The binder covers a helix and the loop that follows it, near the C-terminus of a DUF4286 domain-containing protein from Niabella.

Target sequence: MKPAFIWNVTTKVAPEIHKNWLAWLKEVHIPAYLATGCFYDALVLKLLGQEEEDGFTYAVQFYARSVTDYKVFAEQHYPALHMNMMATWGADCYGFESALEVVN

Starting minibinder, 94 residues: HLIQRQIAGAKQKIANIEAGYKAAVKKLFANRDRRLARLKREHEASGGPLGDYQALVADARDRHQNMFEQFEAFMNDLMARLHQELKDLQELAN

Structure prediction before any mutation:
């Protein structure tokens, strides 16, 4: 199913935490996002062509059926999920978030 | 009746977020300390230049400070909005 809205989280992950972070992403973080009921799927993308000595960059795209589902997420769930991610990994990863509307 | 439940819910949400904020700040500082300890161990194991180690420590402290400042700004804004929501509900109940 094509989403109406994508919450995209781009994260650069330090080499020393990379394997643990990826396991946590798949086993804890993505399931927690899906459990909100605001997203029905997630796609994990690795950015190619980077020097791995500096870290790894991933884009995690959470699929929402509507802008309304995203607004519920942003208002009711995002603060706790964001706090948990920052508290778990701290300065060992950083990135940015993009709210993307699907126009096709 | 409905307004009183909304007021109680808003108060509980603020309390939960405050507790979560305190726990997350504690974790952020614990994570900084673990990273600094790892840098020390790696320097001692490698025998590399002291200046390189000192630069890595300074960078780790700067990154932590920037992360904490962004987190604090996020929480201050969130808490301000939640307290305004509670105030609005309390005024509506009067």
């Amino acid at each position: 199913m094509k989403p109406a809205f994508i919450w995209n989280v781009t994260t650069k992950v330090a080499p020393e935490i990379h394997k643990n972070w990826l396991a946590w992403l798949k086993e804890v973080h993505i399931p927690a996002y899906l459990a909100t009921g605001c997203f029905y799927d997630a796609l994990v993308l690795k950015l190619l062509g980077q020097e791995e000595e500096d870290g790894f960059t991933y884009a995690v795209q959470f699929y929402a059926r509507s802008v309304t589902d995203y607004k519920v997420f942003a208002e009711q769930h995002y603060p706790a999920l964001h706090m948990n991610m920052m508290a778990t990994w701290g300065a060992d990863c950083y990135g940015f978030e993009s709210a993307l509307e699907v126009v096709n | 009746h409905l307004i009183q439940r909304q007021i109680a819910g808003a108060k509980q949400k603020i309390a939960n977020i405050e507790a979560g904020y305190k726990a997350a700040v504690k974790k952020l500082f614990a994570n900084r300390d673990r990273r600094l300890a790892r840098l020390k161990r790696e320097h001692e194991a490698s025998g590399g230049p002291l200046g390189d180690y000192q630069a890595l420590v300074a960078d780790a402290r700067d990154r932590h400070q920037n992360m904490f400042e962004q987190f604090e700004a996020f929480m201050n804004d969130l808490m301000a909005r939640l307290h305004q929501e509670l105030k609005d509900l309390q005024e509506l109940a009067n």

On the target, the helical part of this surface runs from E75 to T88, and the loop contributes G90, A91 and D92. Every structure and effect on binding below is a prediction model's presumably sensible guess, and none was measured. Each round modified the best design so far, called the template, and all substitutions were in the binder.

Round 1 combined Y21W in helix 1 with F71T in helix 2, and predicted affinity decreased. Neither the starting design nor the variant could be placed reliably on the target, so no contacts explained the result.

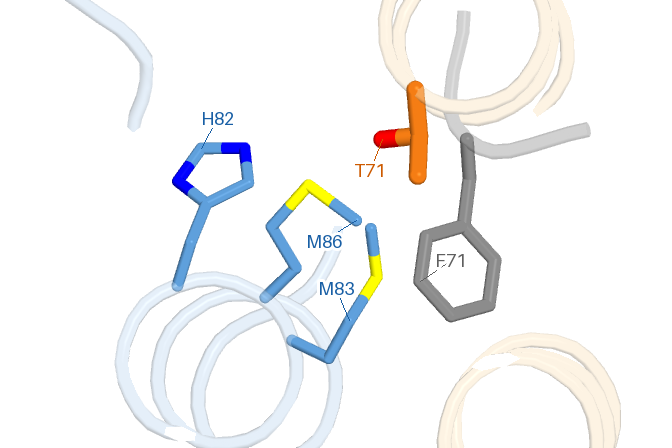
F71T near target H82, M83 and M86, with the old side chain in gray, the new one in orange and target residues in blue. Dashes in these pictures mark polar contacts in a single prediction; some don't hold up in repeat predictions, and the text doesn't count them.

In round 2, I17G in helix 1 was predicted to be harmful. The binding geometry remained uncertain, but glycine removes a hydrophobic side chain and tends to loosen helices, and either effect could have mattered.

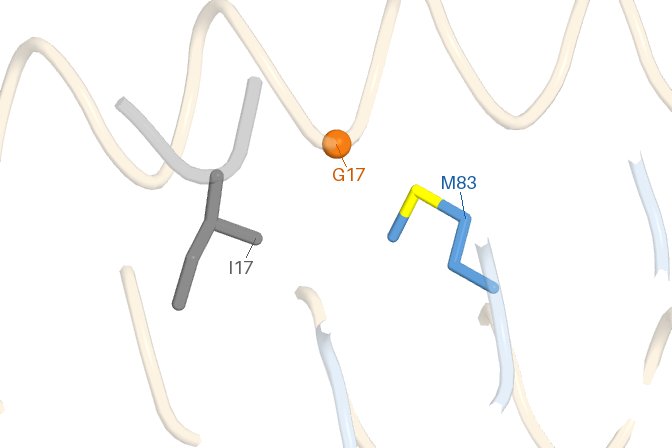
I17G beside target M83.

Round 3 tried G20E in helix 1, and the modelled interaction got stronger. The binder now had a credible placement, with E20 just grazing target M83. So light a contact suggested that the benefit came from replacing a flexible glycine in a helix. This variant became the template.

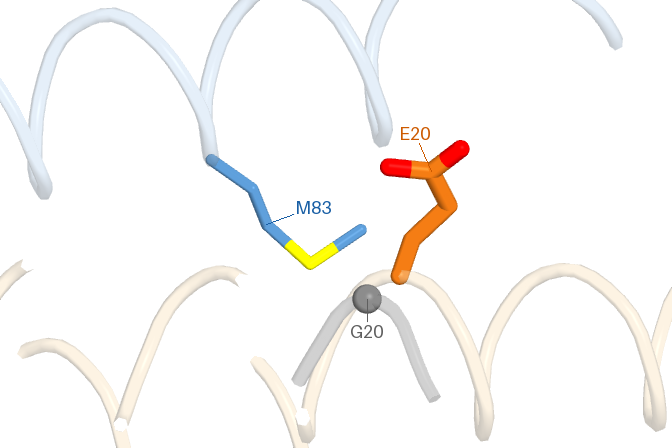
G20E beside target M83.

L28E and N31W, both in helix 1, made up round 4 and were predicted to destabilize the complex severely. L28 had rested against target A87, and N31 had hydrogen-bonded to the backbone of target T88. The variant had no dependable placement, perhaps owing to a buried charge, the bulk of tryptophan, or both.

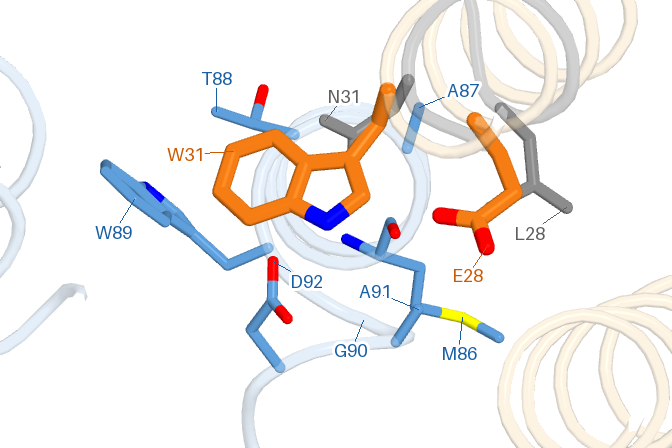
L28E and N31W overlaid on the template's pose, with target M86 through D92.

Round 5 paired R35H in helix 1 with L78Q in helix 2, and predicted affinity fell sharply. The template had a salt bridge from R35 to target D92 and nonpolar contact between L78 and target P79. A short, mostly neutral histidine and a polar glutamine probably served these roles poorly, and the binder's position became uncertain.

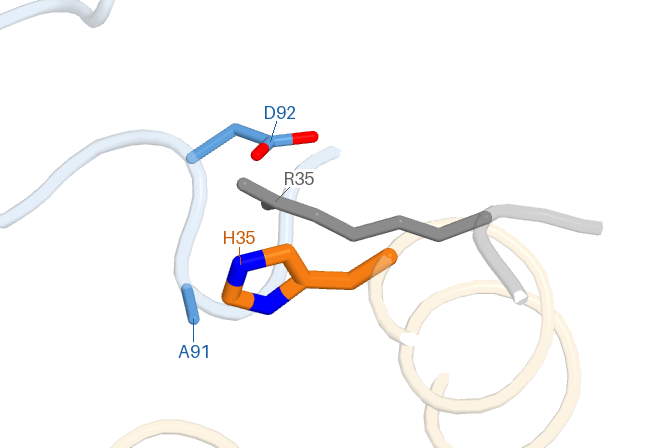
R35H near target A91 and D92.

In round 6, F74R in helix 2 made the modelled interaction much weaker. F74 had lain against target H82, whereas the arginine variant could not be placed reliably. A flexible, charged side chain was apparently a poor replacement for the nonpolar ring.

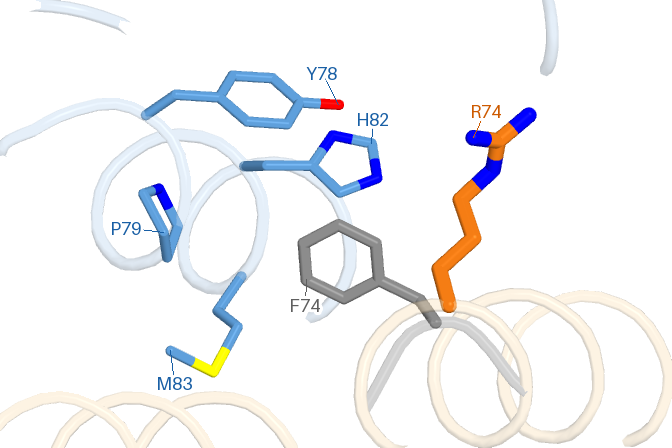
F74R overlaid on the template's pose, with target Y78, P79, H82 and M83.

M67E, the helix 2 substitution of round 7, was predicted to be very harmful. M67 had covered target M86 and G90, where the helix gives way to the loop. With glutamate the binding geometry was unresolved, plausibly because burying a carboxylate against this nonpolar patch is costly.

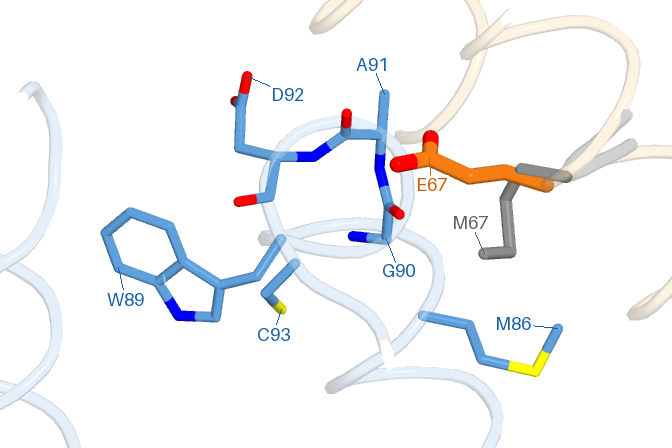
M67E overlaid on the template's pose, with target M86 and W89 through C93.

Round 8 introduced F71L and M75Y in helix 2, and predicted affinity increased greatly. L71 kept the contacts that F71 had made with target M83 and M86. M75 had touched target M83, while Y75 found no consistent partner. Leucine may have fitted better between the methionines, but the contacts did not explain the gain or assign it to either substitution. Both entered the template.

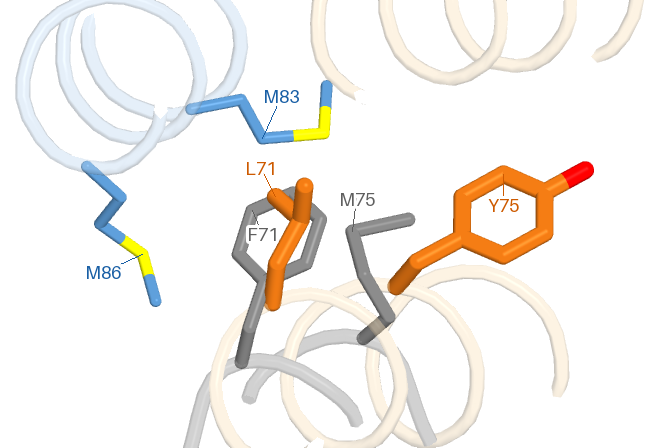
F71L and M75Y with target M83 and M86.

In round 9, R35K and M67Y were predicted to destabilize the complex strongly. K35 retained the salt bridge to target D92. Y67 touched target G90 and A91 instead of M86 and G90, and binder I17 gained contact with target M83. Losing the packing against target M86 may have been costly, although lysine could also have contributed.

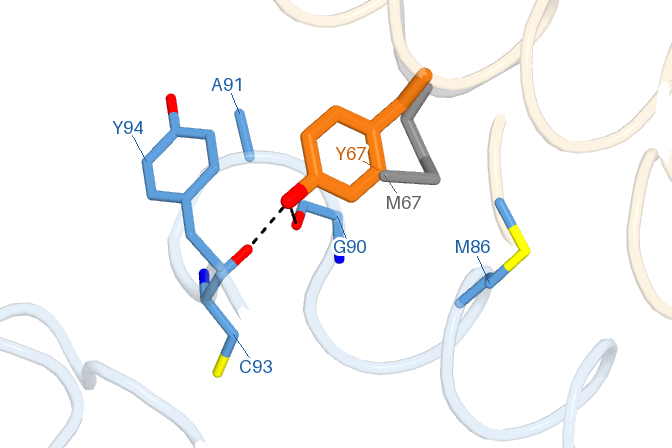
M67Y with target M86, G90, A91, C93 and Y94.

With E20A and H64Y in round 10, the modelled interaction got stronger. A20 sat against target A80, as E20 had in the template, so that contact needed no charge. In helix 2, Y64 settled onto target A91, which histidine had only brushed, and binder Y75 now reached target M83. Alanine's helix preference and fuller coverage of the loop were both plausible causes. The pair was carried forward.

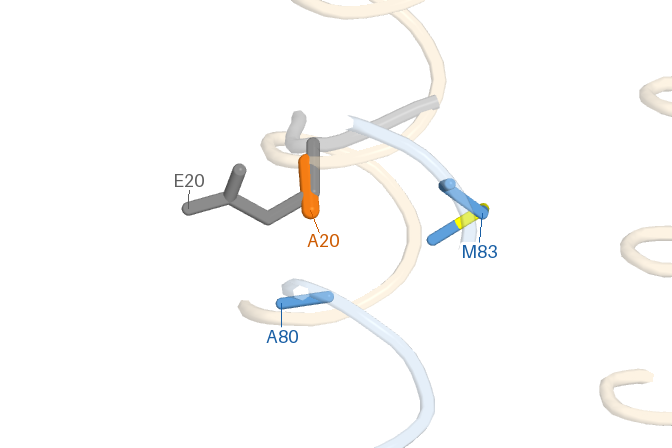
E20A with target A80 and M83.

Round 11 tested A24F in helix 1, and predicted affinity dropped steeply. A24 had touched target M83, and the ring additionally reached target A80, N84 and A87. However, binder I17 lost target P79 and binder A20 lost target A80. The larger side chain seemed to wedge the helices apart, gaining contacts at its neighbors' expense.

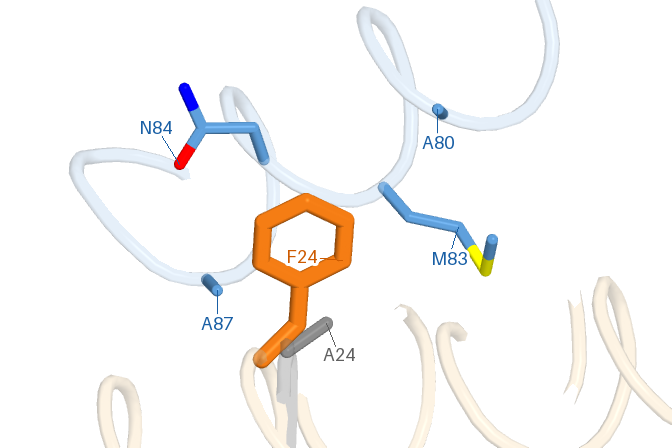
A24F with target A80, M83, N84 and A87.

K13E in helix 1 and L71S, taken together in round 12, were predicted to be highly harmful. K13 had formed a salt bridge and a backbone hydrogen bond with target E75, and L71 had nestled against target M83 and M86. The variant lacked a trustworthy placement, consistent with charge repulsion, lost hydrophobic packing, or both.

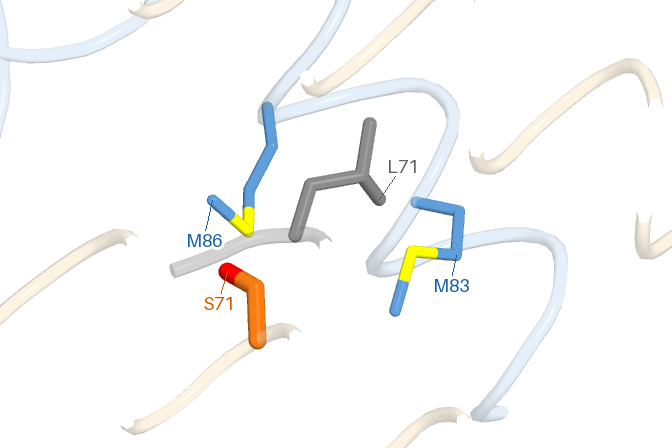
L71S with target M83 and M86.

In round 13, F74L weakened the modelled interaction. F74 had spanned target Y78, P79, H82 and M83, whereas leucine only skimmed target H82, M83 and M86. Binder Y75 also lost target M83. Hydrophobicity alone appeared insufficient here, and the broad ring probably filled the site better than either leucine or arginine.

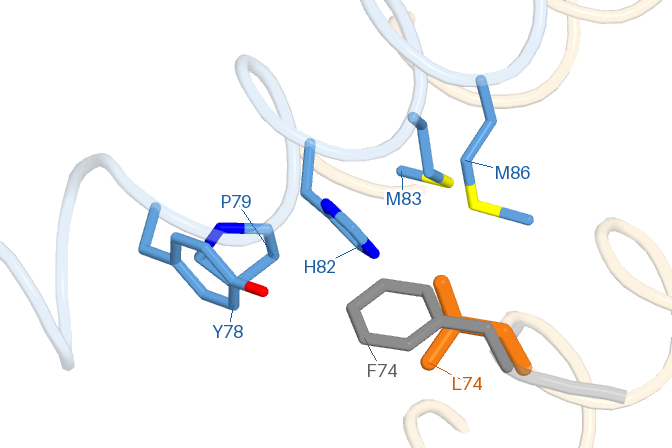
F74L with target Y78, P79, H82, M83 and M86.

Round 14 brought L28M and L71Y, and predicted affinity decreased greatly. L28 had contacted target A87, and L71 target M83 and M86, but the variant's position was unclear. Tyrosine may have added unwelcome bulk and a hydroxyl beside the methionines, though its effect could not be separated from that of L28M.

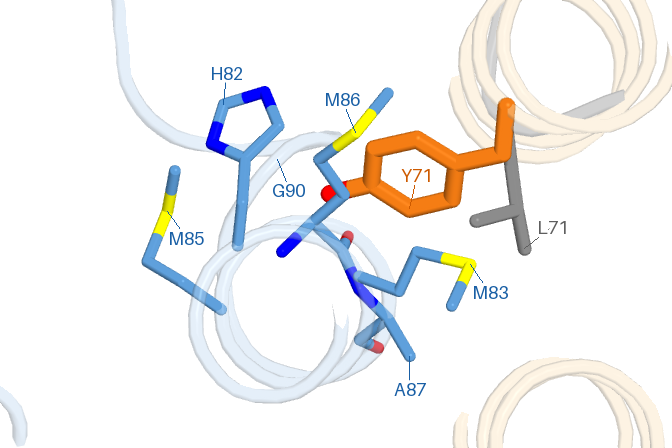
L71Y overlaid on the template's pose, with target H82, M83, M85, M86, A87 and G90.

N31H and the helix 2 substitution R63F, in round 15, were predicted to destabilize the complex substantially. In this template, N31 hydrogen-bonded to the backbone of target A87, and R63 lightly touched target A91. No reliable arrangement emerged for the variant. Histidine may have failed to reproduce the amide's hydrogen bond, or phenylalanine may have been ill suited to the interface edge.

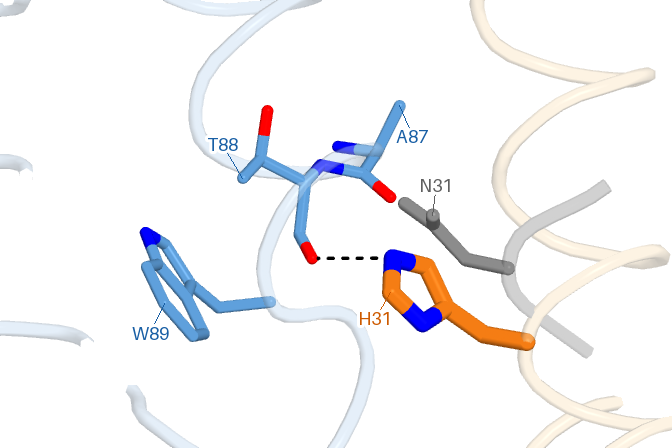
N31H with target A87, T88 and W89.

Round 16 combined K13R with M67V, and predicted affinity increased. R13 merely grazed target E75 and Q76, giving up the lysine's salt bridge and hydrogen bond. V67 kept methionine's contacts with target M86 and G90 and added target A91. A compact nonpolar side chain may have suited this corner, though neither substitution was tested alone. Both joined the template.

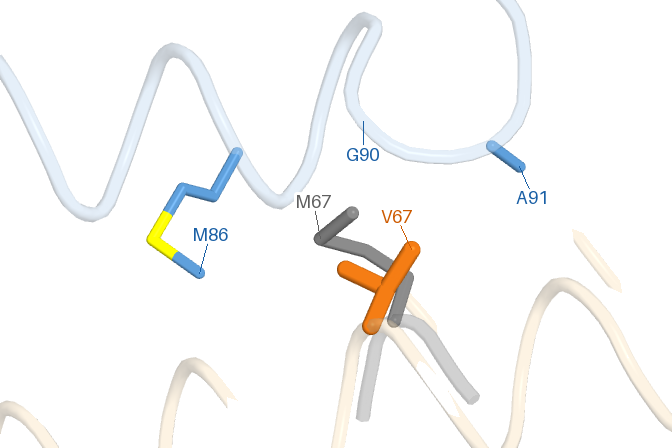
M67V with target M86, G90 and A91.

In round 17, Y64F and L71M were predicted to be harmless, leaving the modelled interaction about the same. F64 lay on target A91 as tyrosine had, suggesting that the hydroxyl was dispensable. M71 kept target M83 and M86 and added A87, while binder R13 made fuller contact with target E75. These additions brought no evident advantage, and the template was unchanged.

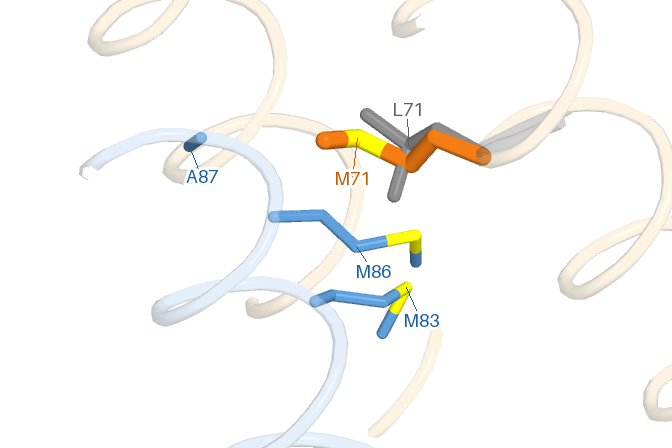
L71M with target M83, M86 and A87.

With A24K and L71Q in round 18, the modelled interaction became far weaker. Both original residues had touched target M83, and L71 also target M86. The variant could not be positioned with confidence, probably because a long charged side chain, a polar amide, or both were mismatched to this tight, nonpolar region.

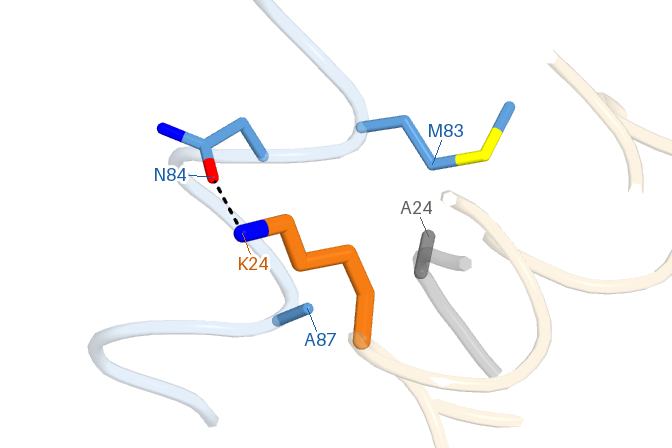
A24K with target M83, N84 and A87.

The best design overall was the template from round 16, which differed from the start by K13R, G20A, H64Y, M67V, F71L and M75Y. Its predicted affinity was far higher than that of the starting design, and its interface was modelled with confidence.

Final sequence: HLIQRQIAGAKQRIANIEAAYKAAVKKLFANRDRRLARLKREHEASGGPLGDYQALVADARDRYQNVFEQLEAFYNDLMARLHQELKDLQELAN

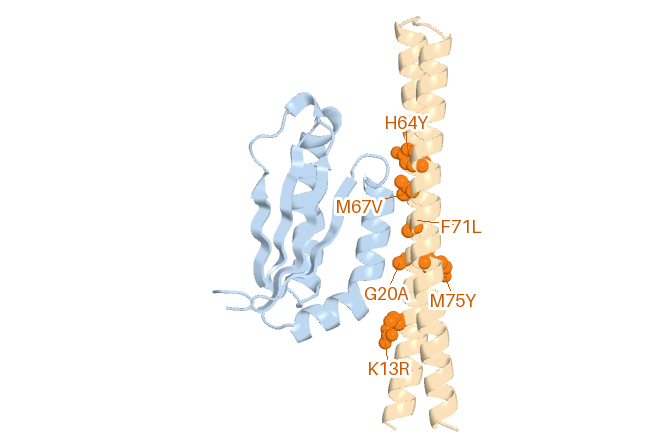
The whole final complex, with the target in pale blue, the binder in pale orange and side chains that differ from the start as orange spheres.

For this target, the predictions favored two binder helices closing around target M83 and M86 with well-fitted nonpolar side chains. On helix 2, that meant phenylalanine at 74, leucine or methionine at 71, a nonpolar residue such as valine at 67, and an aromatic ring at 64 over target A91. On helix 1, it meant small residues at 20 and 24, where alanines met target A80 and M83. Binder I17 and L78 against target P79, Y21 and Y75 against target M83, and L28 against target A87 completed the patch.

At the rim, the best model had polar links from binder K27 to target N84, N31 to the backbone of target A87, R63 to the backbone of target A91, and R35 to target D92, though none was tested in isolation. Single substitutions argued against glycine at binder positions 17 and 20, bulk at 24, a negative charge at 67, and loss of the ring at 74. Paired substitutions argued, less directly, against polar side chains at 71 and against replacing N31.